The binder covers a patch of MazF, a transcriptional modulator of MazE/toxin from Clostridia, where a short helix and the loop after it lie beside several strands. The binder is a nanobody (VHH) of 120 residues, numbered sequentially along the chain and not by an antibody scheme. Every structure and binding effect described here is computed, not measured.

Target sequence: MVIAEIPYADEGGGKTRPALVLSSYEHNQNRRDLVVAKISGTGVFSPWDVKISKWPEAGLMKPSKVVCDHILVVNKASARKIGHIDPGPLAEVKKKIGLLLSL

Starting binder: QVQLVETGGGLVQAGGSLRLSCAASGNDISLYTMGWFRQAPGKQRELVAAIPGGGTADYADSVKGRFTISRDNTKGSVYLQMNSLKPEDTAVYYCAAVRDDSDNPGVDYWGRGTQVTVSS

The two are predicted to dock like this:
């Protein structure tokens, strides 16, 4: 799974933020939009958060977490790849997304 | 608004050293996590080092033990001391800033970059 820089609507249109791309390669090739989870550098950990190990290699400036219950849709053309998530955190994200969606 | 200008790049032989400087203006950088990224041609931009306003620096594994980030909040400057340089360190180096208190772990402000070239 890829970490991408995406625009956030509540930032006045001039700022971008990292997010984890959740949607599959097949979906992303055939559709205009991406499904992503928020990445955050602050706040108390909830049961839905996954710590990102090796956050510098992920292209992030601060210790960070994937907020698995904060999911949004963004236009693929507005996203730019900036890094990758490590396999350990990725496995945990997949588990939490499955639980969130009752799979 | 924060403006960031990098200096100190250049050509250096492998095994040598360079010190990059980043002059920050516009705001008090003591409220910011400051960092250095680099981008080699055809490669993805990567974080090299980051230092929060009041905290401990952190480094990408590829530069640990060779590079040191530091800051002078009074001068509004950030530095990258690069020792034991390798040809693989050849890249454009960018200064970057994000507020310490922001939940955004990305970058709010970028510098224009300075070229570092390490010859064998």

In the starting model, the binder's Thr33, Phe37 and several CDR3 residues gather around Met61 in the target loop. CDR3 also hydrogen-bonds through its backbone to target Lys62 and reaches the strands bearing Arg17 and Lys38. Binder Leu47 and Asp58 rest on Pro56 and Trp55 of the target helix. Each trial alters the reference, the best design so far, which is initially this one.

## Trial 1

P105M + V107S on the binder raises predicted binding over the reference. In CDR3, Met105 keeps proline's backbone hydrogen bond to target Met61 and its packing on Ile39, Ser40, Gly41 and Ser64, while trading Pro18 and Leu60 for Lys62. Ser107 largely gives up valine's contact with Met61. Elsewhere, binder Arg45 gains a salt bridge to target Glu5 and binder Asp103 bonds to target Ser40, though some CDR3 backbone bonds disappear. Flexible methionine may fit this surface better, but neither change is isolated. Both are carried forward.

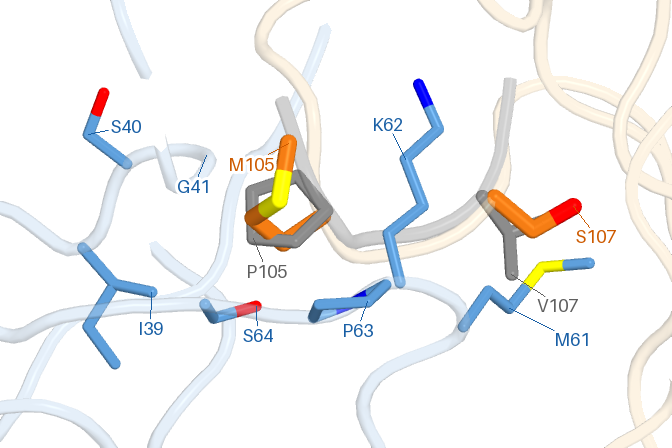
P105M + V107S near target Ile39 to Gly41 and Met61 to Ser64, with old side chains gray, new ones orange and target residues blue. Throughout, dashed lines are the polar contacts of just the one model drawn; the text follows the consensus of the predictions, so the two can differ.

## Trial 2

Against the reference, A50R + D58N is predicted to bind better. In CDR2, Ala50 touches only target Met61, whereas the longer arginine also packs on Trp55, plausibly laying its flat charged end against the ring. Asn58 keeps aspartate's contact with Trp55 without the charge. Binder Ala96 loosens from Met61. Both changes enter the reference.

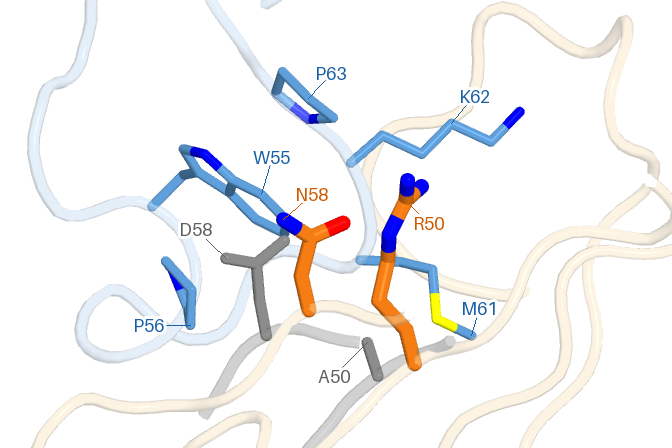
A50R + D58N beside target Trp55, Pro56 and Met61.

## Trial 3

With V98I + D103N, the binding prediction is greatly weakened relative to the reference, and no reliable complex emerges. Val98 ordinarily packs on target Met61, while Asp103 forms a salt bridge with Lys38 and hydrogen bonds to Ser40 and Gly41. Asparagine cannot supply the charge, and isoleucine may crowd Met61; either could be responsible.

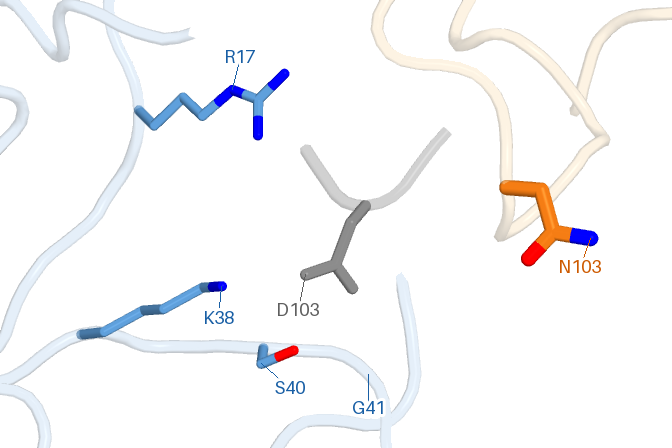
D103N laid onto the earlier pose, near target Arg17, Lys38, Ser40 and Gly41.

## Trial 4

S102Y sends predicted binding far below the reference, leaving the binder's placement uncertain. Ser102 in CDR3 holds target Lys62 through a backbone hydrogen bond, which tyrosine could also make in principle. The ring may therefore be too bulky for the loop conformation that presents this bond.

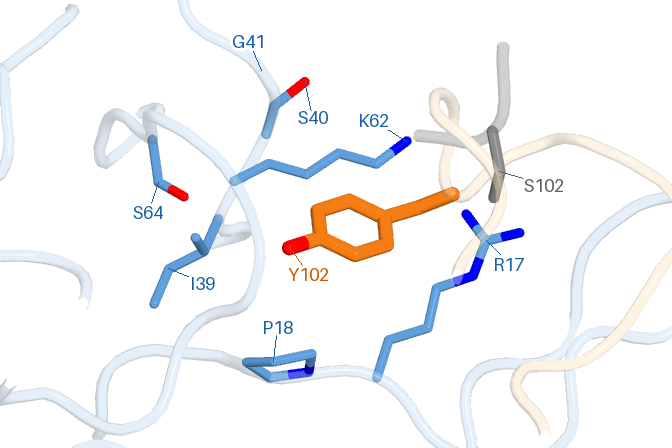
S102Y laid onto the earlier pose, near target Arg17, Ile39 to Gly41 and Lys62.

## Trial 5

Compared with the reference, R50S + N104T is expected to bind far worse. Ser50 hydrogen-bonds to the backbone of target Met61 but loses arginine's packing on Trp55 and Met61. Thr104 only grazes Arg17, against which asparagine rests. The new bond, and binder Ala96's return to Met61, apparently cannot offset the packing lost at the two sites.

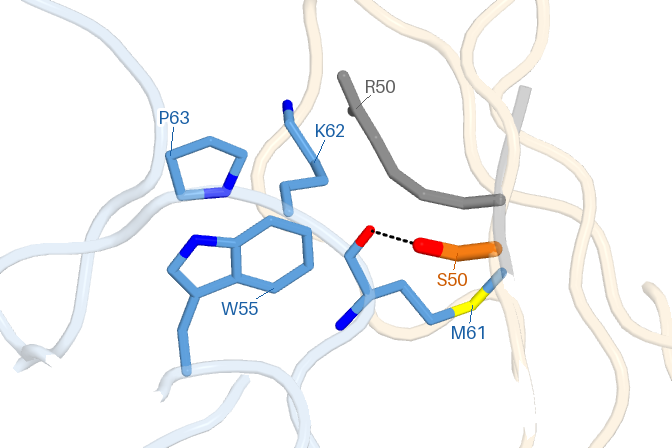
R50S near target Trp55, Met61, Lys62 and Pro63.

## Trial 6

For T33F + G106M, the binding prediction falls steeply from the reference, with no dependable pose. Thr33 in CDR1 packs on target Met61, and Gly106 in CDR3 lightly brushes Pro18 and Met61. Both replacements add bulk near Met61, so crowding is plausible, but its source is unresolved.

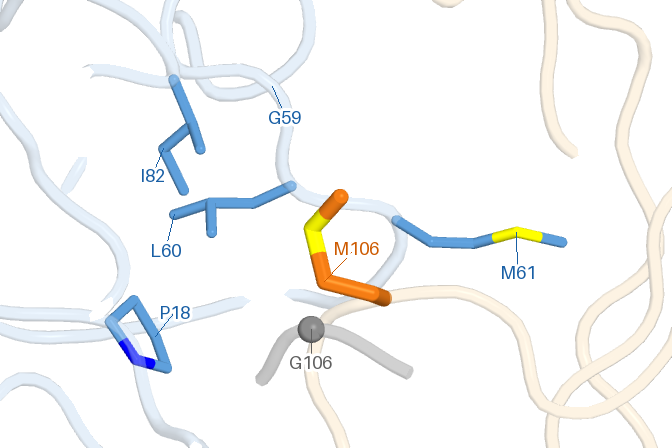
G106M near target Pro18, Gly59 to Met61 and Ile82.

## Trial 7

S102F puts predicted binding well below the reference, and again the complex cannot be modelled with confidence. Phenylalanine lacks tyrosine's hydroxyl yet fares similarly. This suggests that the ring itself, or the loss of the small serine, disturbs the backbone's approach to target Lys62.

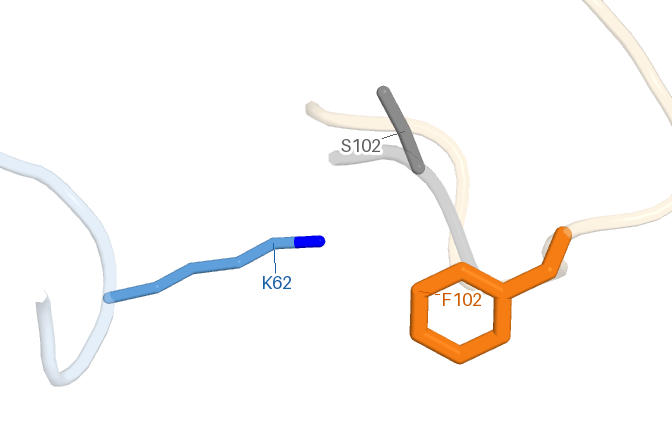
S102F laid onto the earlier pose, beside target Lys62.

## Trial 8

Against the reference, N58D + D103E is predicted to bind much worse. The restored Asp58 still packs on target Trp55. Glu103 keeps the negative charge but pairs with Arg17, abandoning Lys38, Ser40 and Gly41. Aspartate's shorter reach seems to suit that site, although the reversal at 58 may also contribute.

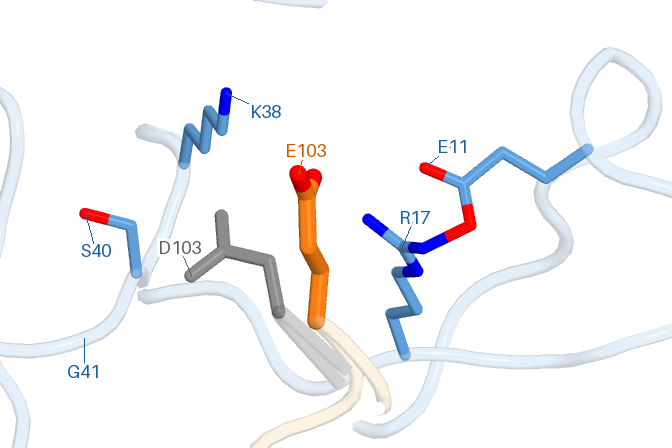
D103E among target Glu11, Arg17, Lys38, Ser40 and Gly41.

## Trial 9

With A96S + R99H, the binding prediction is essentially unchanged from the reference. Like alanine, Ser96 hardly reaches target Met61. His99 preserves the backbone bond to Lys62, which suggests that arginine's side chain is dispensable. Binder Asn104 gains a bond to target Thr16, while Thr33 loses its packing on Met61. Neither change is retained.

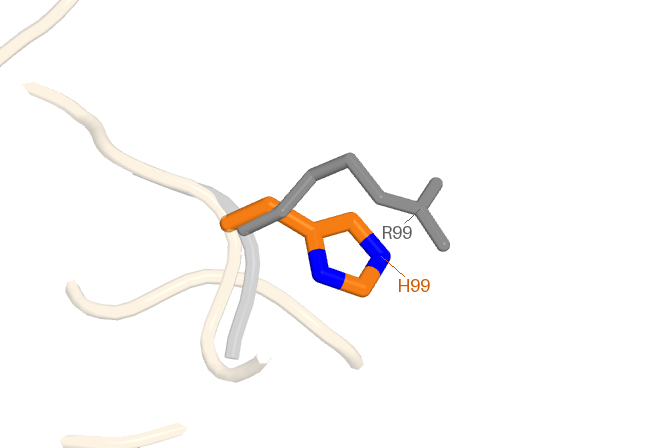
R99H, with no target residue close enough to be drawn.

## Trial 10

R99K + S107D drops predicted binding far beneath the reference and yields no trustworthy pose. Arg99 binds target Lys62 through its backbone, and Ser107 lies at the edge of Met61. Since position 99 accepts histidine, the likelier problem is a negative charge beside the hydrophobic methionine, though it is not tested alone.

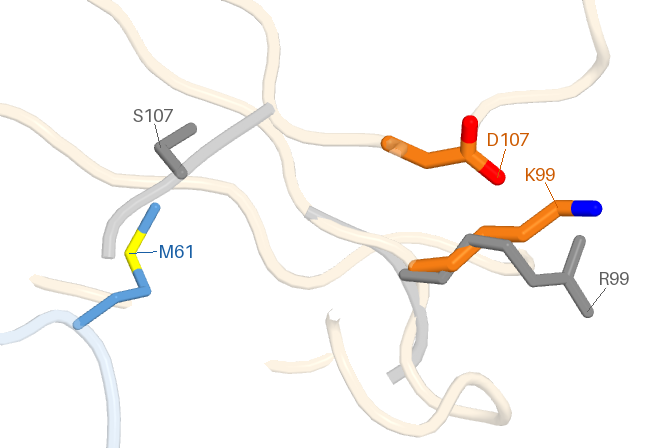
R99K + S107D laid onto the earlier pose, with target Met61.

## Trial 11

Relative to the reference, R50A + V98G is expected to bind far worse, and its position on the target is unresolved. The changes remove side chains that pack on target Met61 and, for Arg50, on Trp55. Earlier designs dock with Ala50, so suspicion falls on the combination or on glycine, which removes packing and may loosen CDR3.

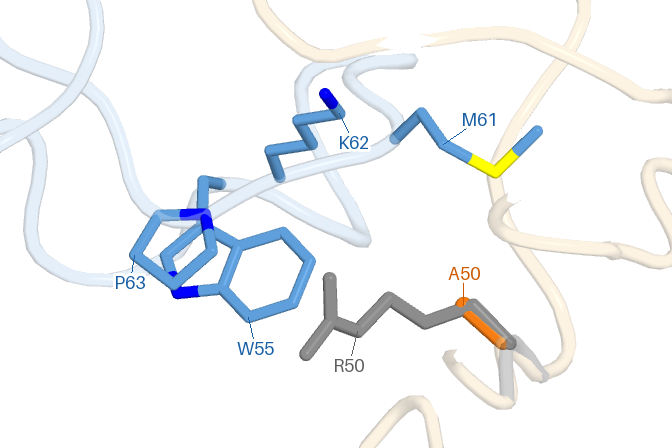
R50A laid onto the earlier pose, near target Trp55, Met61, Lys62 and Pro63.

## Trial 12

For G106Y, the binding prediction improves on the reference. Where glycine makes only glancing contact, tyrosine packs on target Glu5, Pro18 and Ile82. Its ring probably covers otherwise unused hydrophobic surface, with a polar tip compatible with the glutamate. Binder Gln44 gains a hydrogen bond to the backbone of target Lys81, and Asn104 a backbone bond to Lys62, while the Arg45 salt bridge to Glu5 is lost. Tyr106 joins the reference.

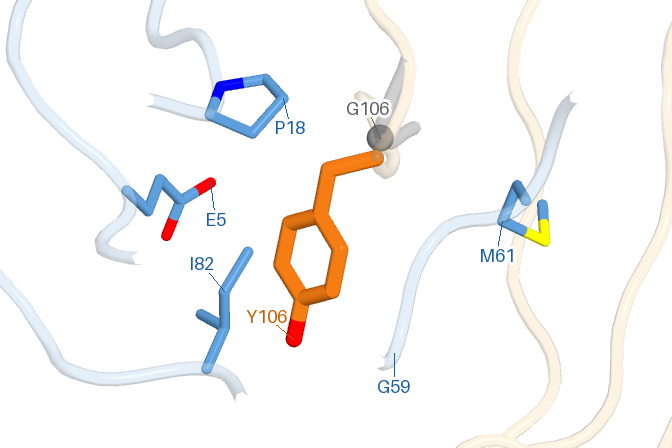
G106Y among target Glu5, Pro18, Gly59, Met61 and Ile82.

## Trial 13

S102I + Y106L lowers predicted binding sharply from the reference, with no convincing complex. Leucine replaces the ring that spans target Glu5, Pro18 and Ile82, while isoleucine puts a branched side chain on the backbone that binds Lys62. The earlier results at 102 suggest that this second change could be enough by itself.

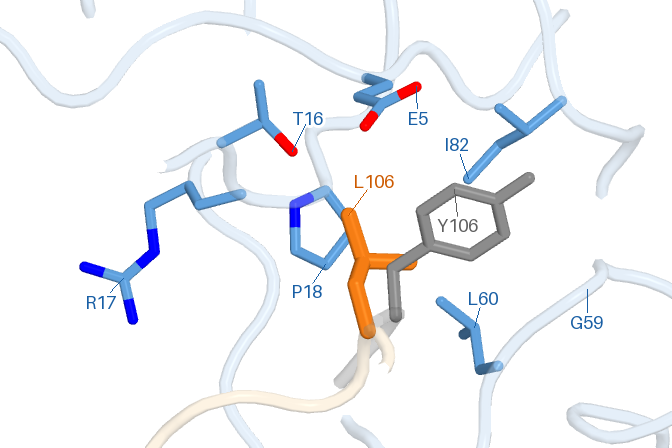
Y106L near target Glu5, Pro18, Leu60 and Ile82.

## Trial 14

Against the reference, G35L is predicted to bind far worse, and no pose is well supported. Gly35, at the end of CDR1, only just meets target Met61. Its lack of a side chain probably leaves room for the methionine or for neighbouring binder residues, room that leucine would occupy.

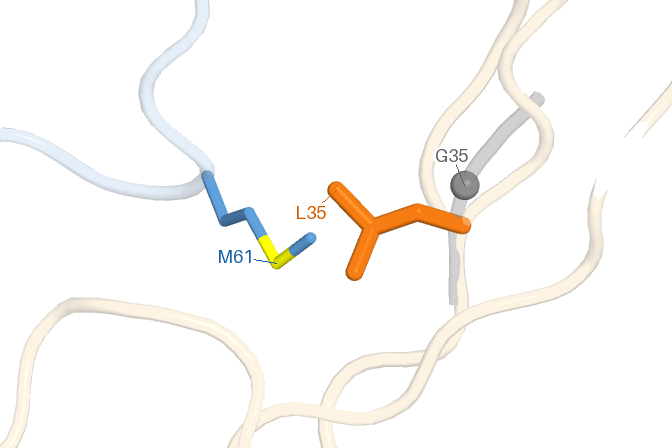
G35L beside target Met61.

## Trial 15

With D100P, the binding prediction is much weaker than for the reference. Asp100's backbone bond to target Lys62 gives way to faint contact. Proline lacks an amide hydrogen and restricts the backbone, either of which could disrupt this part of CDR3. Further away, binder Gln44 loses its bond to target Lys81, Leu47 leaves Gly59, and Arg50 no longer packs on Met61.

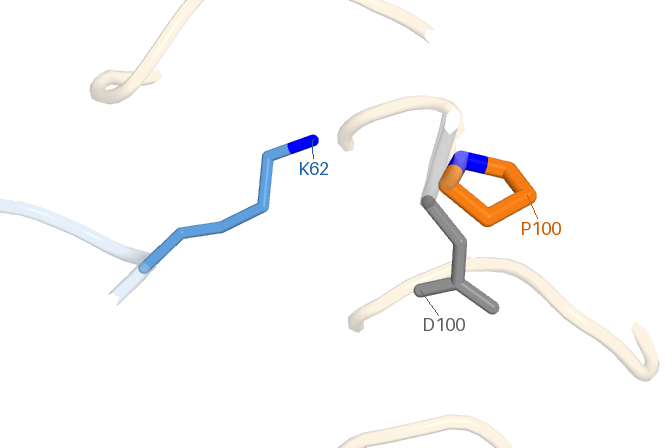
D100P beside target Lys62.

## Trial 16

G35D + S102V takes predicted binding far below the reference, without a reliable pose. Aspartate brings charge into the apparently tight space by target Met61, and valine adds branching where serine's backbone meets Lys62. Both positions have already resisted larger residues, and their effects cannot be separated here.

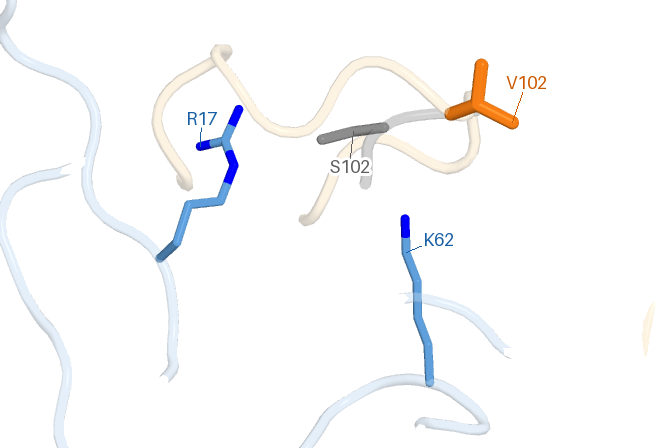
S102V laid onto the earlier pose, near target Arg17 and Lys62.

## Trial 17

Compared with the reference, D103S + D108N is expected to bind much worse. Ser103 loses aspartate's links to target Lys38 and Ser40 and merely skims Gly41 and Gly43. Asn108 exchanges slight contact with Arg17 for a backbone bond to Thr16. The binder shifts, gaining some CDR3 contacts but losing Leu47's packing on target Pro56 and Gly59 and Gln44's bond to Lys81. This fits an anchoring role for Asp103, without proving it.

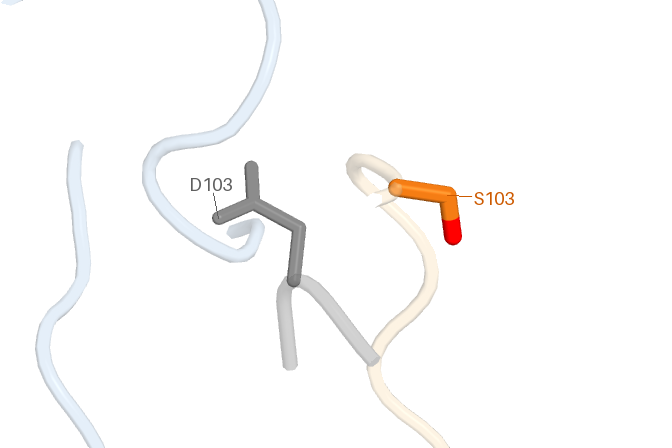
D103S, with the old binder laid onto the new pose and no target residue close enough to be drawn.

## Trial 18

For Y59F + Y106H, the binding prediction is weakened relative to the reference. Position 59 in CDR2 stays marginal to target Pro56 and Glu57. His106 still packs on Pro18 and Ile82 and hydrogen-bonds to Glu5, but its smaller, more polar ring may cover the patch less well. Binder Leu47 also leaves target Gly59, and Asn104 loses its bond to Lys62.

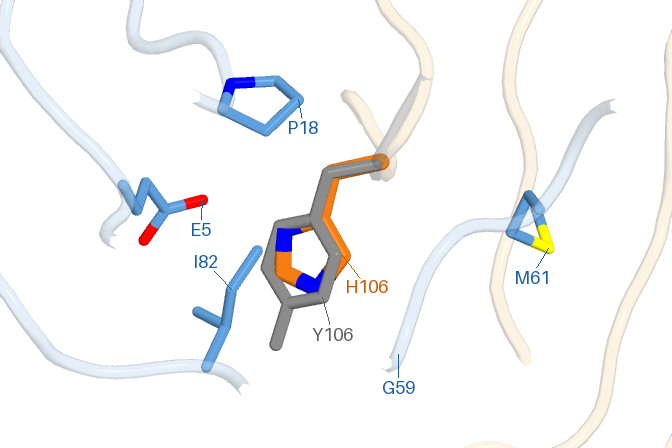
Y106H among target Glu5, Pro18, Gly59, Met61 and Ile82.

## Trial 19

G35T + D101Q reduces predicted binding greatly from the reference and leaves the docking uncertain. Asp101 in CDR3 has no consistent target contact, so the contacts cannot explain any effect of glutamine. Threonine adds bulk by target Met61, consistent with the crowding inferred for leucine and aspartate at 35.

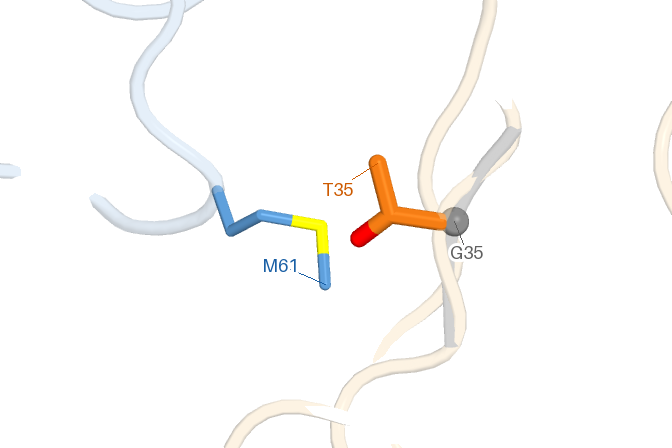
G35T laid onto the earlier pose, beside target Met61.

## The resulting design

The best design overall comes from trial 12 and carries A50R + D58N + P105M + G106Y + V107S. It is predicted to bind far better than the start, and its interface is modelled with confidence.

Final binder: QVQLVETGGGLVQAGGSLRLSCAASGNDISLYTMGWFRQAPGKQRELVARIPGGGTANYADSVKGRFTISRDNTKGSVYLQMNSLKPEDTAVYYCAAVRDDSDNMYSDYWGRGTQVTVSS

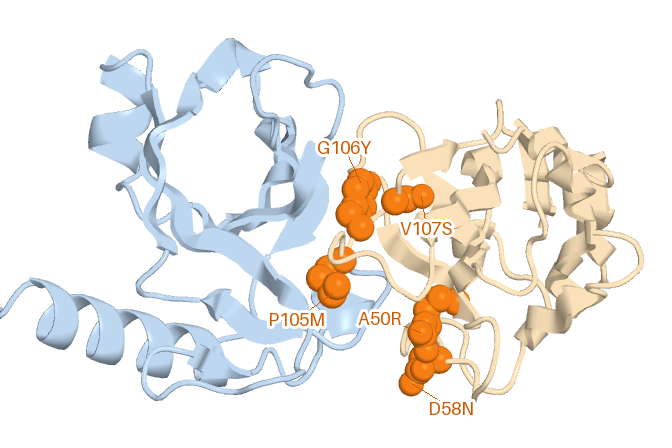
The whole final complex, with the target pale blue, the binder pale orange and the side chains that differ from the start as orange spheres.

The predictions favor a binder that encloses target Met61 without crowding it. Binder Thr33, Phe37, Arg50 and Val98 supply the packing, while position 35 does best as glycine. Arg50 also reaches target Trp55 alongside Asn58, and Leu47 rests on the same helix.

In CDR3, the predictions favor preserving the backbone that holds target Lys62, with a small serine at 102 and no proline at 100. Position 105 suits a flexible hydrophobic side chain, and 106 a large aromatic ring, tyrosine among those tried, across target Glu5, Pro18 and Ile82. Aspartate at 103 appears to have the charge and length for target Lys38 and Ser40, although its replacements are all tested alongside other changes. Positions 96 and 99 allow some latitude. The clearest things to avoid are bulk at 35 or 102 and a constrained backbone at 100; less certainly, so are charge at 107 and lost packing around target Met61.